Mutating a minibinder against a Flavobacteriaceae lumazine-binding protein

The target was a lumazine-binding protein from Flavobacteriaceae, possibly a single domain of it.

Target sequence: MFKKSFKVNGQEDIDDFMLMIDATYHKYSDLTRKDFFAKNSEKIFKTNNSDKLEFEIKNQSLNKIKNLYFTNIFKVDIQILNIDFDLSIIKIKHNFFNQKGELCAILSCNIHWYVKVMTY

Starting binder sequence: NPNKIVKLKQFMLIVQTDKAPIYVLYIRVTKASGEITEIVAVLSDDDDIDPELIKKLVKKSRKKGKKLFN

Co-folded model of the target and the binder:
Amino acid sequence: MFKKSFKVNGQEDIDDFMLMIDATYHKYSDLTRKDFFAKNSEKIFKTNNSDKLEFEIKNQSLNKIKNLYFTNIFKVDIQILNIDFDLSIIKIKHNFFNQKGELCAILSCNIHWYVKVMTY
Amino acid sequence: NPNKIVKLKQFMLIVQTDKAPIYVLYIRVTKASGEITEIVAVLSDDDDIDPELIKKLVKKSRKKGKKLFN
């Protein structure tokens, strides 16, 4: 299971009570997902590399279960739930864990992949 | 427009392991200019993926256009 640990370094990520705001959940899910996709994706075929594989978020939903405060460390995972190849959609889940290992939130998203064609 | 995509070929390989499955997405784009781009994306939490094994499986599937199981 791919999982990243984070320590939030900006006060813009929390409210006045040190509680993570919704935008923070999206921010760290995006970081986790980008690292996951970048991990092993290169070097197998060499052609023109101006075109790129891009990912677009089509849908997101956030379900908060327990309060997650700005603390020293929290973890975000990534799971591939389903791939609809005909629609080019990857369904992904991110779980958020506090430092006790308790599940605090679930972010689900549908990701559409496509090739971005670059113009010179 | 020479950059217009005129052909798209894609497939996914699902490599079963004793851990989690490895997903390998292959995409081949042909532009109106005749330019070809091939892209491979590997989706796995395994750090010890053999890239030569992945290349071999992709080359084999590229000729047949079918999914492969390990």

All structures and binding outcomes here were computed, not measured.

V58G ranked better than the starting design. The binder's helical V58 had rested against target F45, and glycine made no lasting contact. Elsewhere, binder E38 and D45 gained backbone-to-backbone hydrogen bonds with target T47 and F2, while a few side-chain contacts were lost. The improvement may have come from this resettling of the interface. The mutant became the running best.

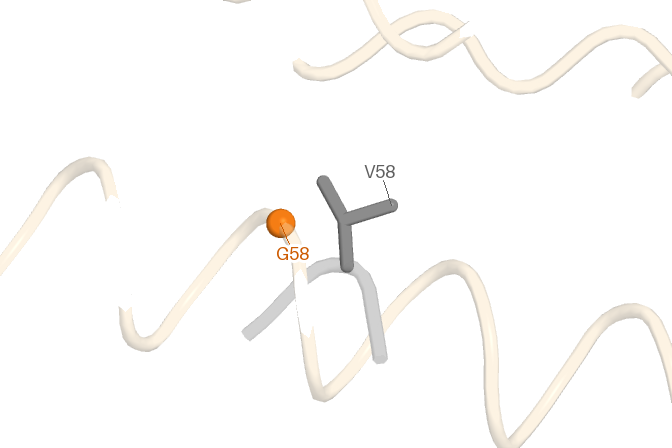
V58G, with the old binder laid onto the new pose and no target residue near enough to draw; close-ups show old side chains in gray, new ones in orange and target residues in blue. Here and below, any dashes link polar atoms that lie close in one sampled model; the text follows the consensus of the predictions, so the two can differ.

L25Q was predicted to weaken binding greatly. L25, on the binder's second strand, had lain against target W113, and the mutant could not be placed reliably on the target. Glutamine's polar amide was probably a poor substitute for leucine beside a large aromatic ring.

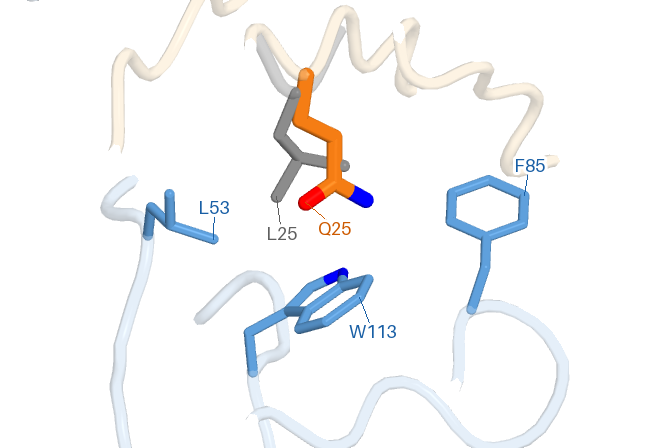
L25Q laid onto the earlier design's pose, with target L53, F85 and W113.

Y23A+L25P ranked far worse than the running best and gave no trustworthy model of the complex. Alanine removed the ring that had covered target I80 and I83. Proline replaced the leucine facing target W113 and, lacking a backbone NH, may also have disrupted the strand. Either mutation could have been responsible.

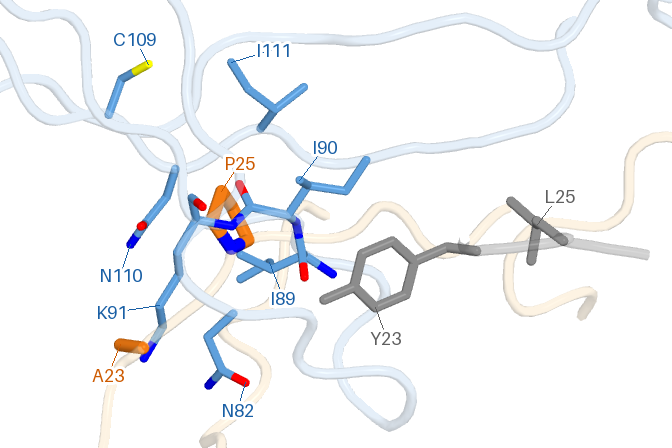
Y23A+L25P laid onto the earlier design's pose, with nearby target residues including N82, I90 and I111.

I5Y left the ranking about the same. In the binder's N-terminal loop, I5 had touched target V115 and V117, whereas tyrosine only grazed V117. These peripheral contacts appeared to matter little, and the mutation was not kept.

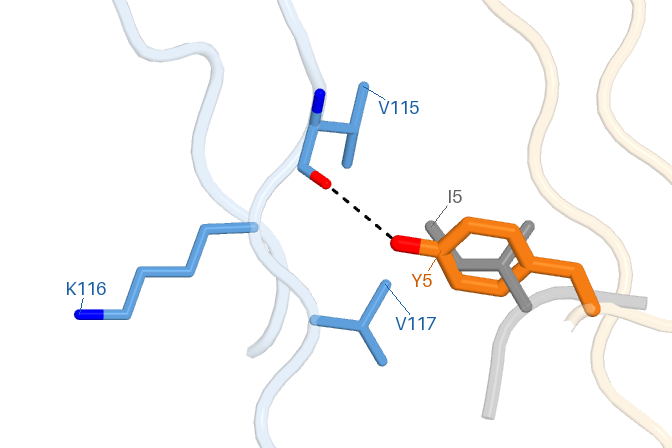
I5Y with target V115, K116 and V117.

G58V+K66E was predicted to strengthen binding and became the running best. The restored valine again met target F45, while helix position 66 had no persistent target contact as either lysine or glutamate. Binder L8 gained contact with target V115, and binder D47 formed a salt bridge with target K39. This mutant differed from the start only by K66E, so that charge reversal appeared helpful, though no direct contact explained it. Whether the returning valine also helped was unclear.

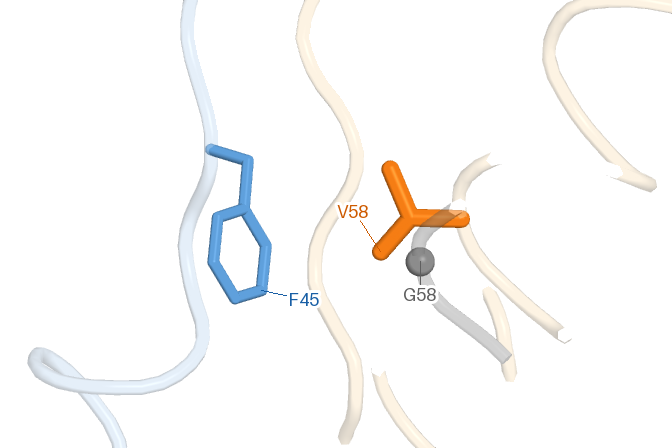
The G58V mutation with target F45.

With V42I, predicted binding was essentially unchanged. On the binder's third strand, both valine and isoleucine touched target K43 and hydrogen-bonded to it backbone to backbone. Both are branched residues suited to strands, and the extra carbon seemed to add nothing. Valine stayed.

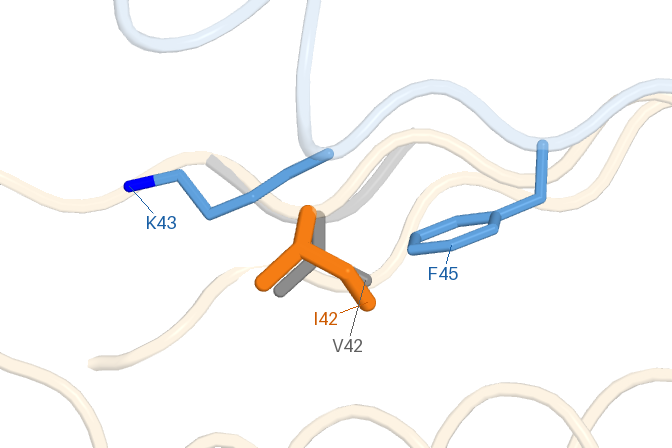
V42I with target K43 and F45.

L25Y+I39H ranked far worse, and its placement on the target was uncertain. Binder L25 had contacted target F85 and W113, and third-strand I39 had sat against target K46, L53 and V115. Larger or more polar rings may have fitted these mostly hydrophobic sites poorly, but the two effects could not be separated.

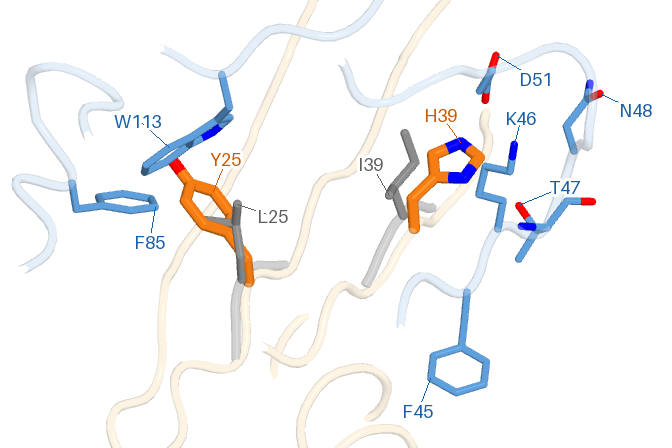
L25Y+I39H laid onto the earlier design's pose, with target residues including F45, K46, F85 and W113.

A large predicted weakening of binding followed L43P. The binder's leucine had touched target N40, and the proline mutant had no dependable docked structure. Proline may have distorted the third strand immediately beside binder V42, whose backbone paired with the target.

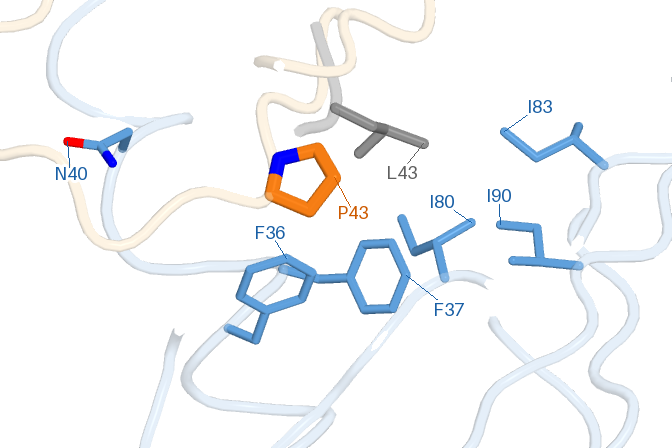
L43P with target F36, F37, N40, I80, I83 and I90.

Y23D also ranked far worse, with no reliable binding arrangement. It replaced the second-strand ring lying across target I80 and I83 with a short, charged side chain. Together with the earlier mutant containing Y23A, this suggested that the two isoleucines needed a sizeable nonpolar partner.

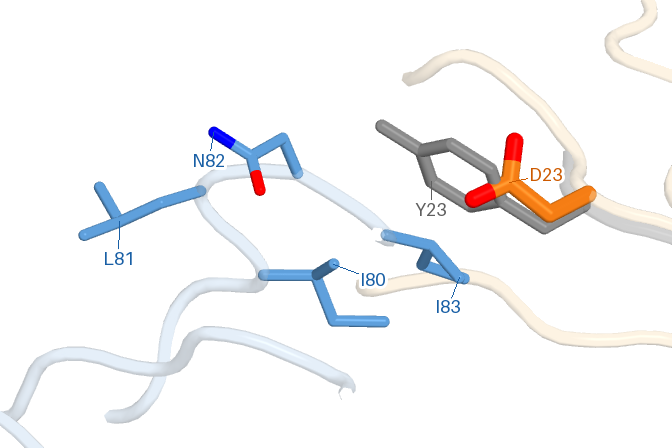
Y23D laid onto the earlier design's pose, with target I80, L81, N82 and I83.

F11G ranked better and was carried forward as the running best. Position 11, on the binder's first strand, only brushed target F85 before and after, but neighboring Q10 gained a packing contact with target W113. Removing the ring may have let the strand settle in a way that suited Q10.

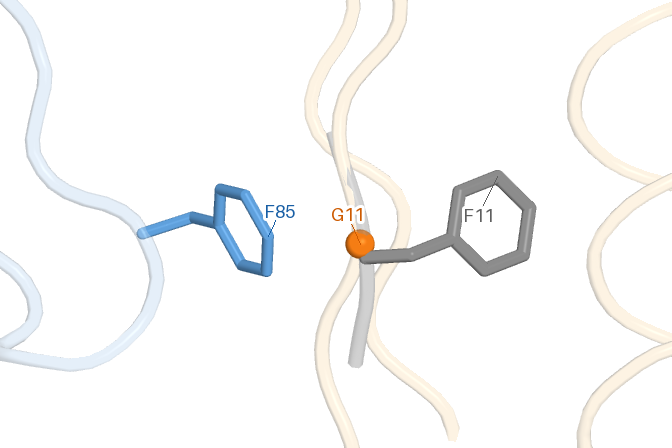
F11G with target F85.

G11L+I36P was predicted to weaken binding and was dropped. Leucine, like glycine, scarcely reached target F85, and third-strand position 36 made no sustained contact in either form. Their neighbors changed, however: binder Q10 lost its hydrogen bond to the backbone of target F85, touching that residue instead, and binder E35 lost its bond to target N48. Either renewed bulk at position 11 or proline in a strand could have been the cause.

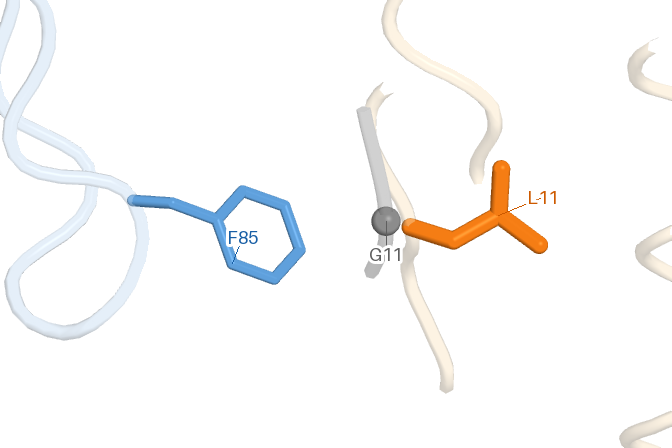
The G11L mutation with target F85.

Q10N+K31F ranked far worse. Binder Q10 had hydrogen-bonded to target S88, W113 and the backbone of F85; asparagine, one carbon shorter, merely leaned against F85. On the second strand, phenylalanine traded the salt bridge between binder K31 and target D51 for contact with target V117. The bond from binder E35 to target N48 also disappeared. The polar losses probably outweighed the new packing, although neither mutation was tested alone.

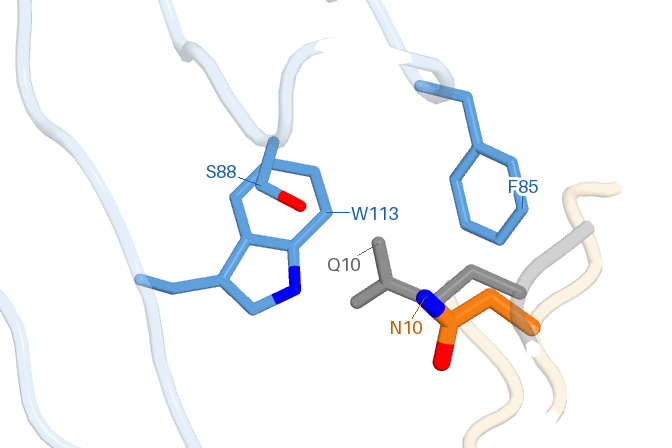
The Q10N mutation with target F85, S88 and W113.

For E38R, the prediction was weaker binding. Arginine preserved the hydrogen bonds between this third-strand backbone and target T47, so the local contacts did not explain the result. Farther away, binder I5, L8 and I27 all lost touch with target V115. That shift may have cost more than was gained from new contacts with target D51, V117 and M118.

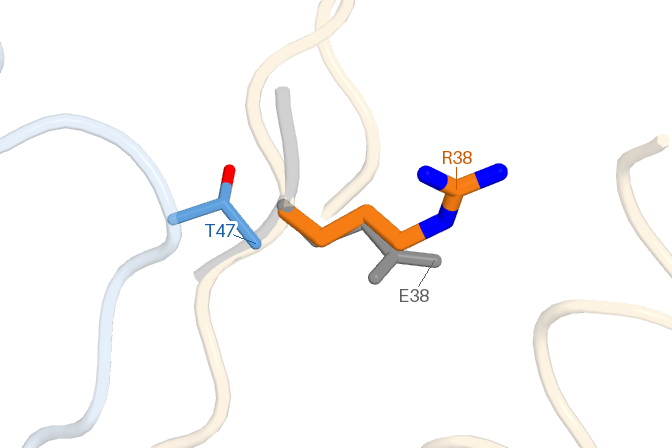
E38R with target T47.

V40L was predicted to weaken binding sharply, even though the binder's backbone hydrogen bond with target F45 survived. Again, binder I5, L8 and I27 came away from target V115 as contacts formed with V117 and M118. Leucine is longer than valine and less suited to strands, so it may have altered how the binder's sheet sat, but the contacts left the size of the effect unexplained.

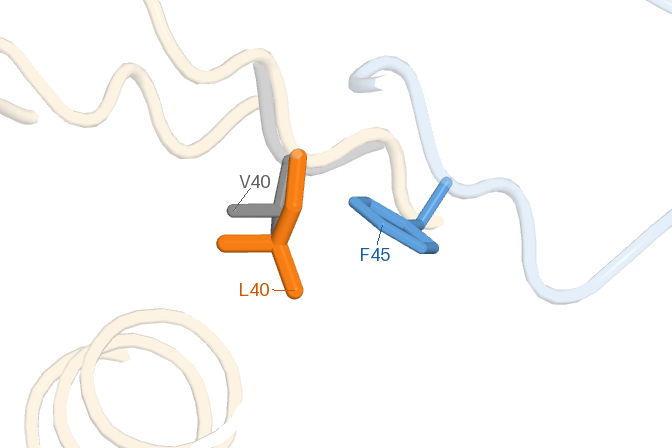
V40L with target F45.

S44L ranked far worse than the running best. In the loop after the binder's third strand, serine had lightly touched target F36, N40 and I80, whereas leucine lay against target K43. Binder V42 lost its backbone hydrogen bond with that lysine, and binder D45 and L8 lost contact with target I80 and V115, respectively. The larger side chain seemed to pry apart the end of the strand pairing.

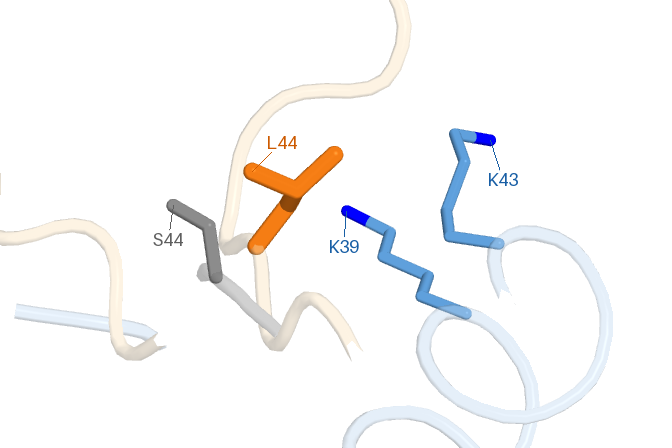
S44L, with the old binder laid onto the new pose, beside target K39 and K43.

L43F ranked worse. The binder's leucine had met target N40, while phenylalanine reached target F55 and I90. Despite these hydrophobic contacts, binder Q10 lost both its bond to the backbone of target F85 and its packing against W113. Accommodating the ring may have shifted the binder at the expense of Q10.

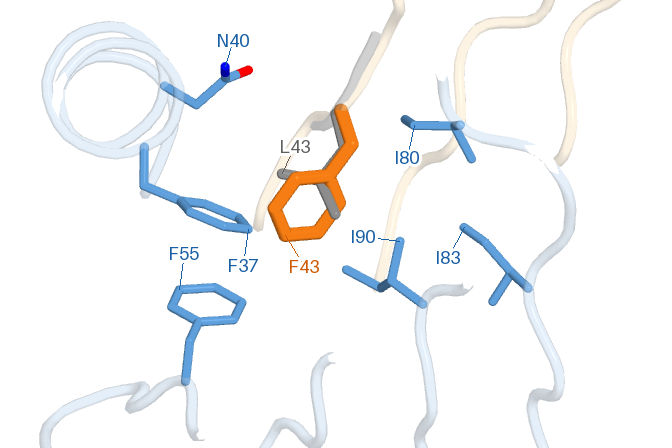
L43F with target F37, N40, F55, I80, I83 and I90.

I5T+Y23W was predicted to weaken binding and was not kept. Threonine gave up the binder loop's contact with target V115 and only skimmed V117. Tryptophan kept the contacts with target I80 and I83 and added N82. Since I5Y had lost similar contacts harmlessly, the larger ring was a plausible cause, but threonine could not be ruled out.

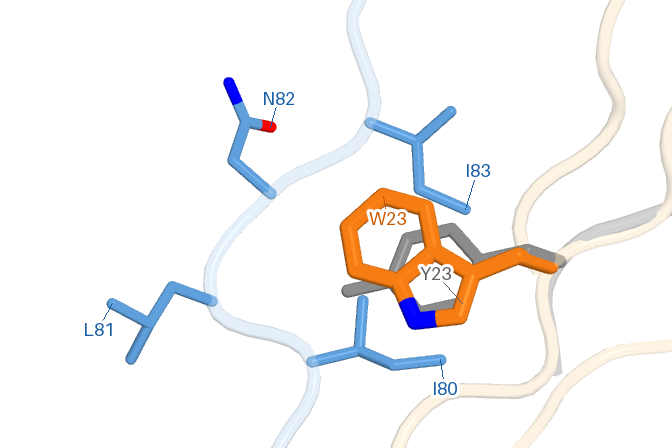
The Y23W mutation with target I80, L81, N82 and I83.

The best design overall was the starting sequence with F11G+K66E. It ranked far better than the start, and its interface was modelled with confidence.

Final binder sequence: NPNKIVKLKQGMLIVQTDKAPIYVLYIRVTKASGEITEIVAVLSDDDDIDPELIKKLVKKSRKKGEKLFN

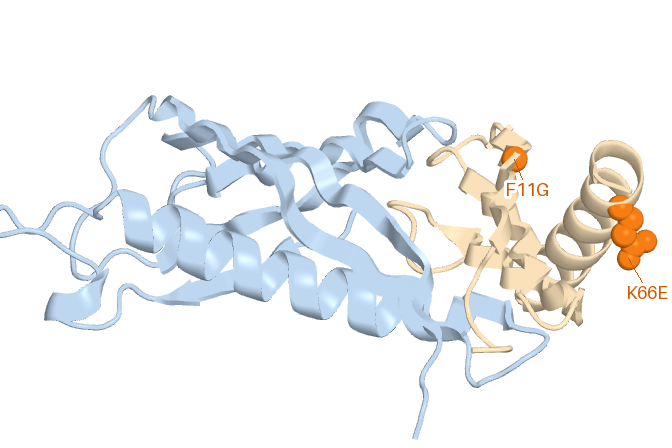
The final complex, with the target in pale blue, the binder in pale orange and the side chains that differ from the start as orange spheres.

The predictions favored a binder whose third strand paired with the target's backbone, through binder E38, V40 and V42 opposite target T47, F45 and K43. Valine suited position 40, and valine or isoleucine suited 42. Glutamate was preferred to arginine at 38, leucine to phenylalanine or proline at 43, and small serine to leucine at 44.

Beside that pairing, the models favored nonpolar cover for the target's hydrophobic surface: binder Y23 over target I80 and I83, and binder L25 against target W113. Binder L8, I27 and I39 met target V115, and binder M12 met target I83 and F85. The best design also kept binder Q10 hydrogen-bonded to target F85, S88 and W113, with salt bridges from binder K31 and D47 to target D51 and K39. The support for Q10, K31 and I39 came from paired mutations and contact patterns, and that for L8, M12, I27 and D47 from contacts alone.

The predictions argued against polar or charged replacements such as L25Q and Y23D, proline within the binder's strands, and added bulk at positions 40, 43 and 44. The mutations they favored, glycine at 11 and glutamate at 66, lay at positions with little or no target contact and left the central interactions in place.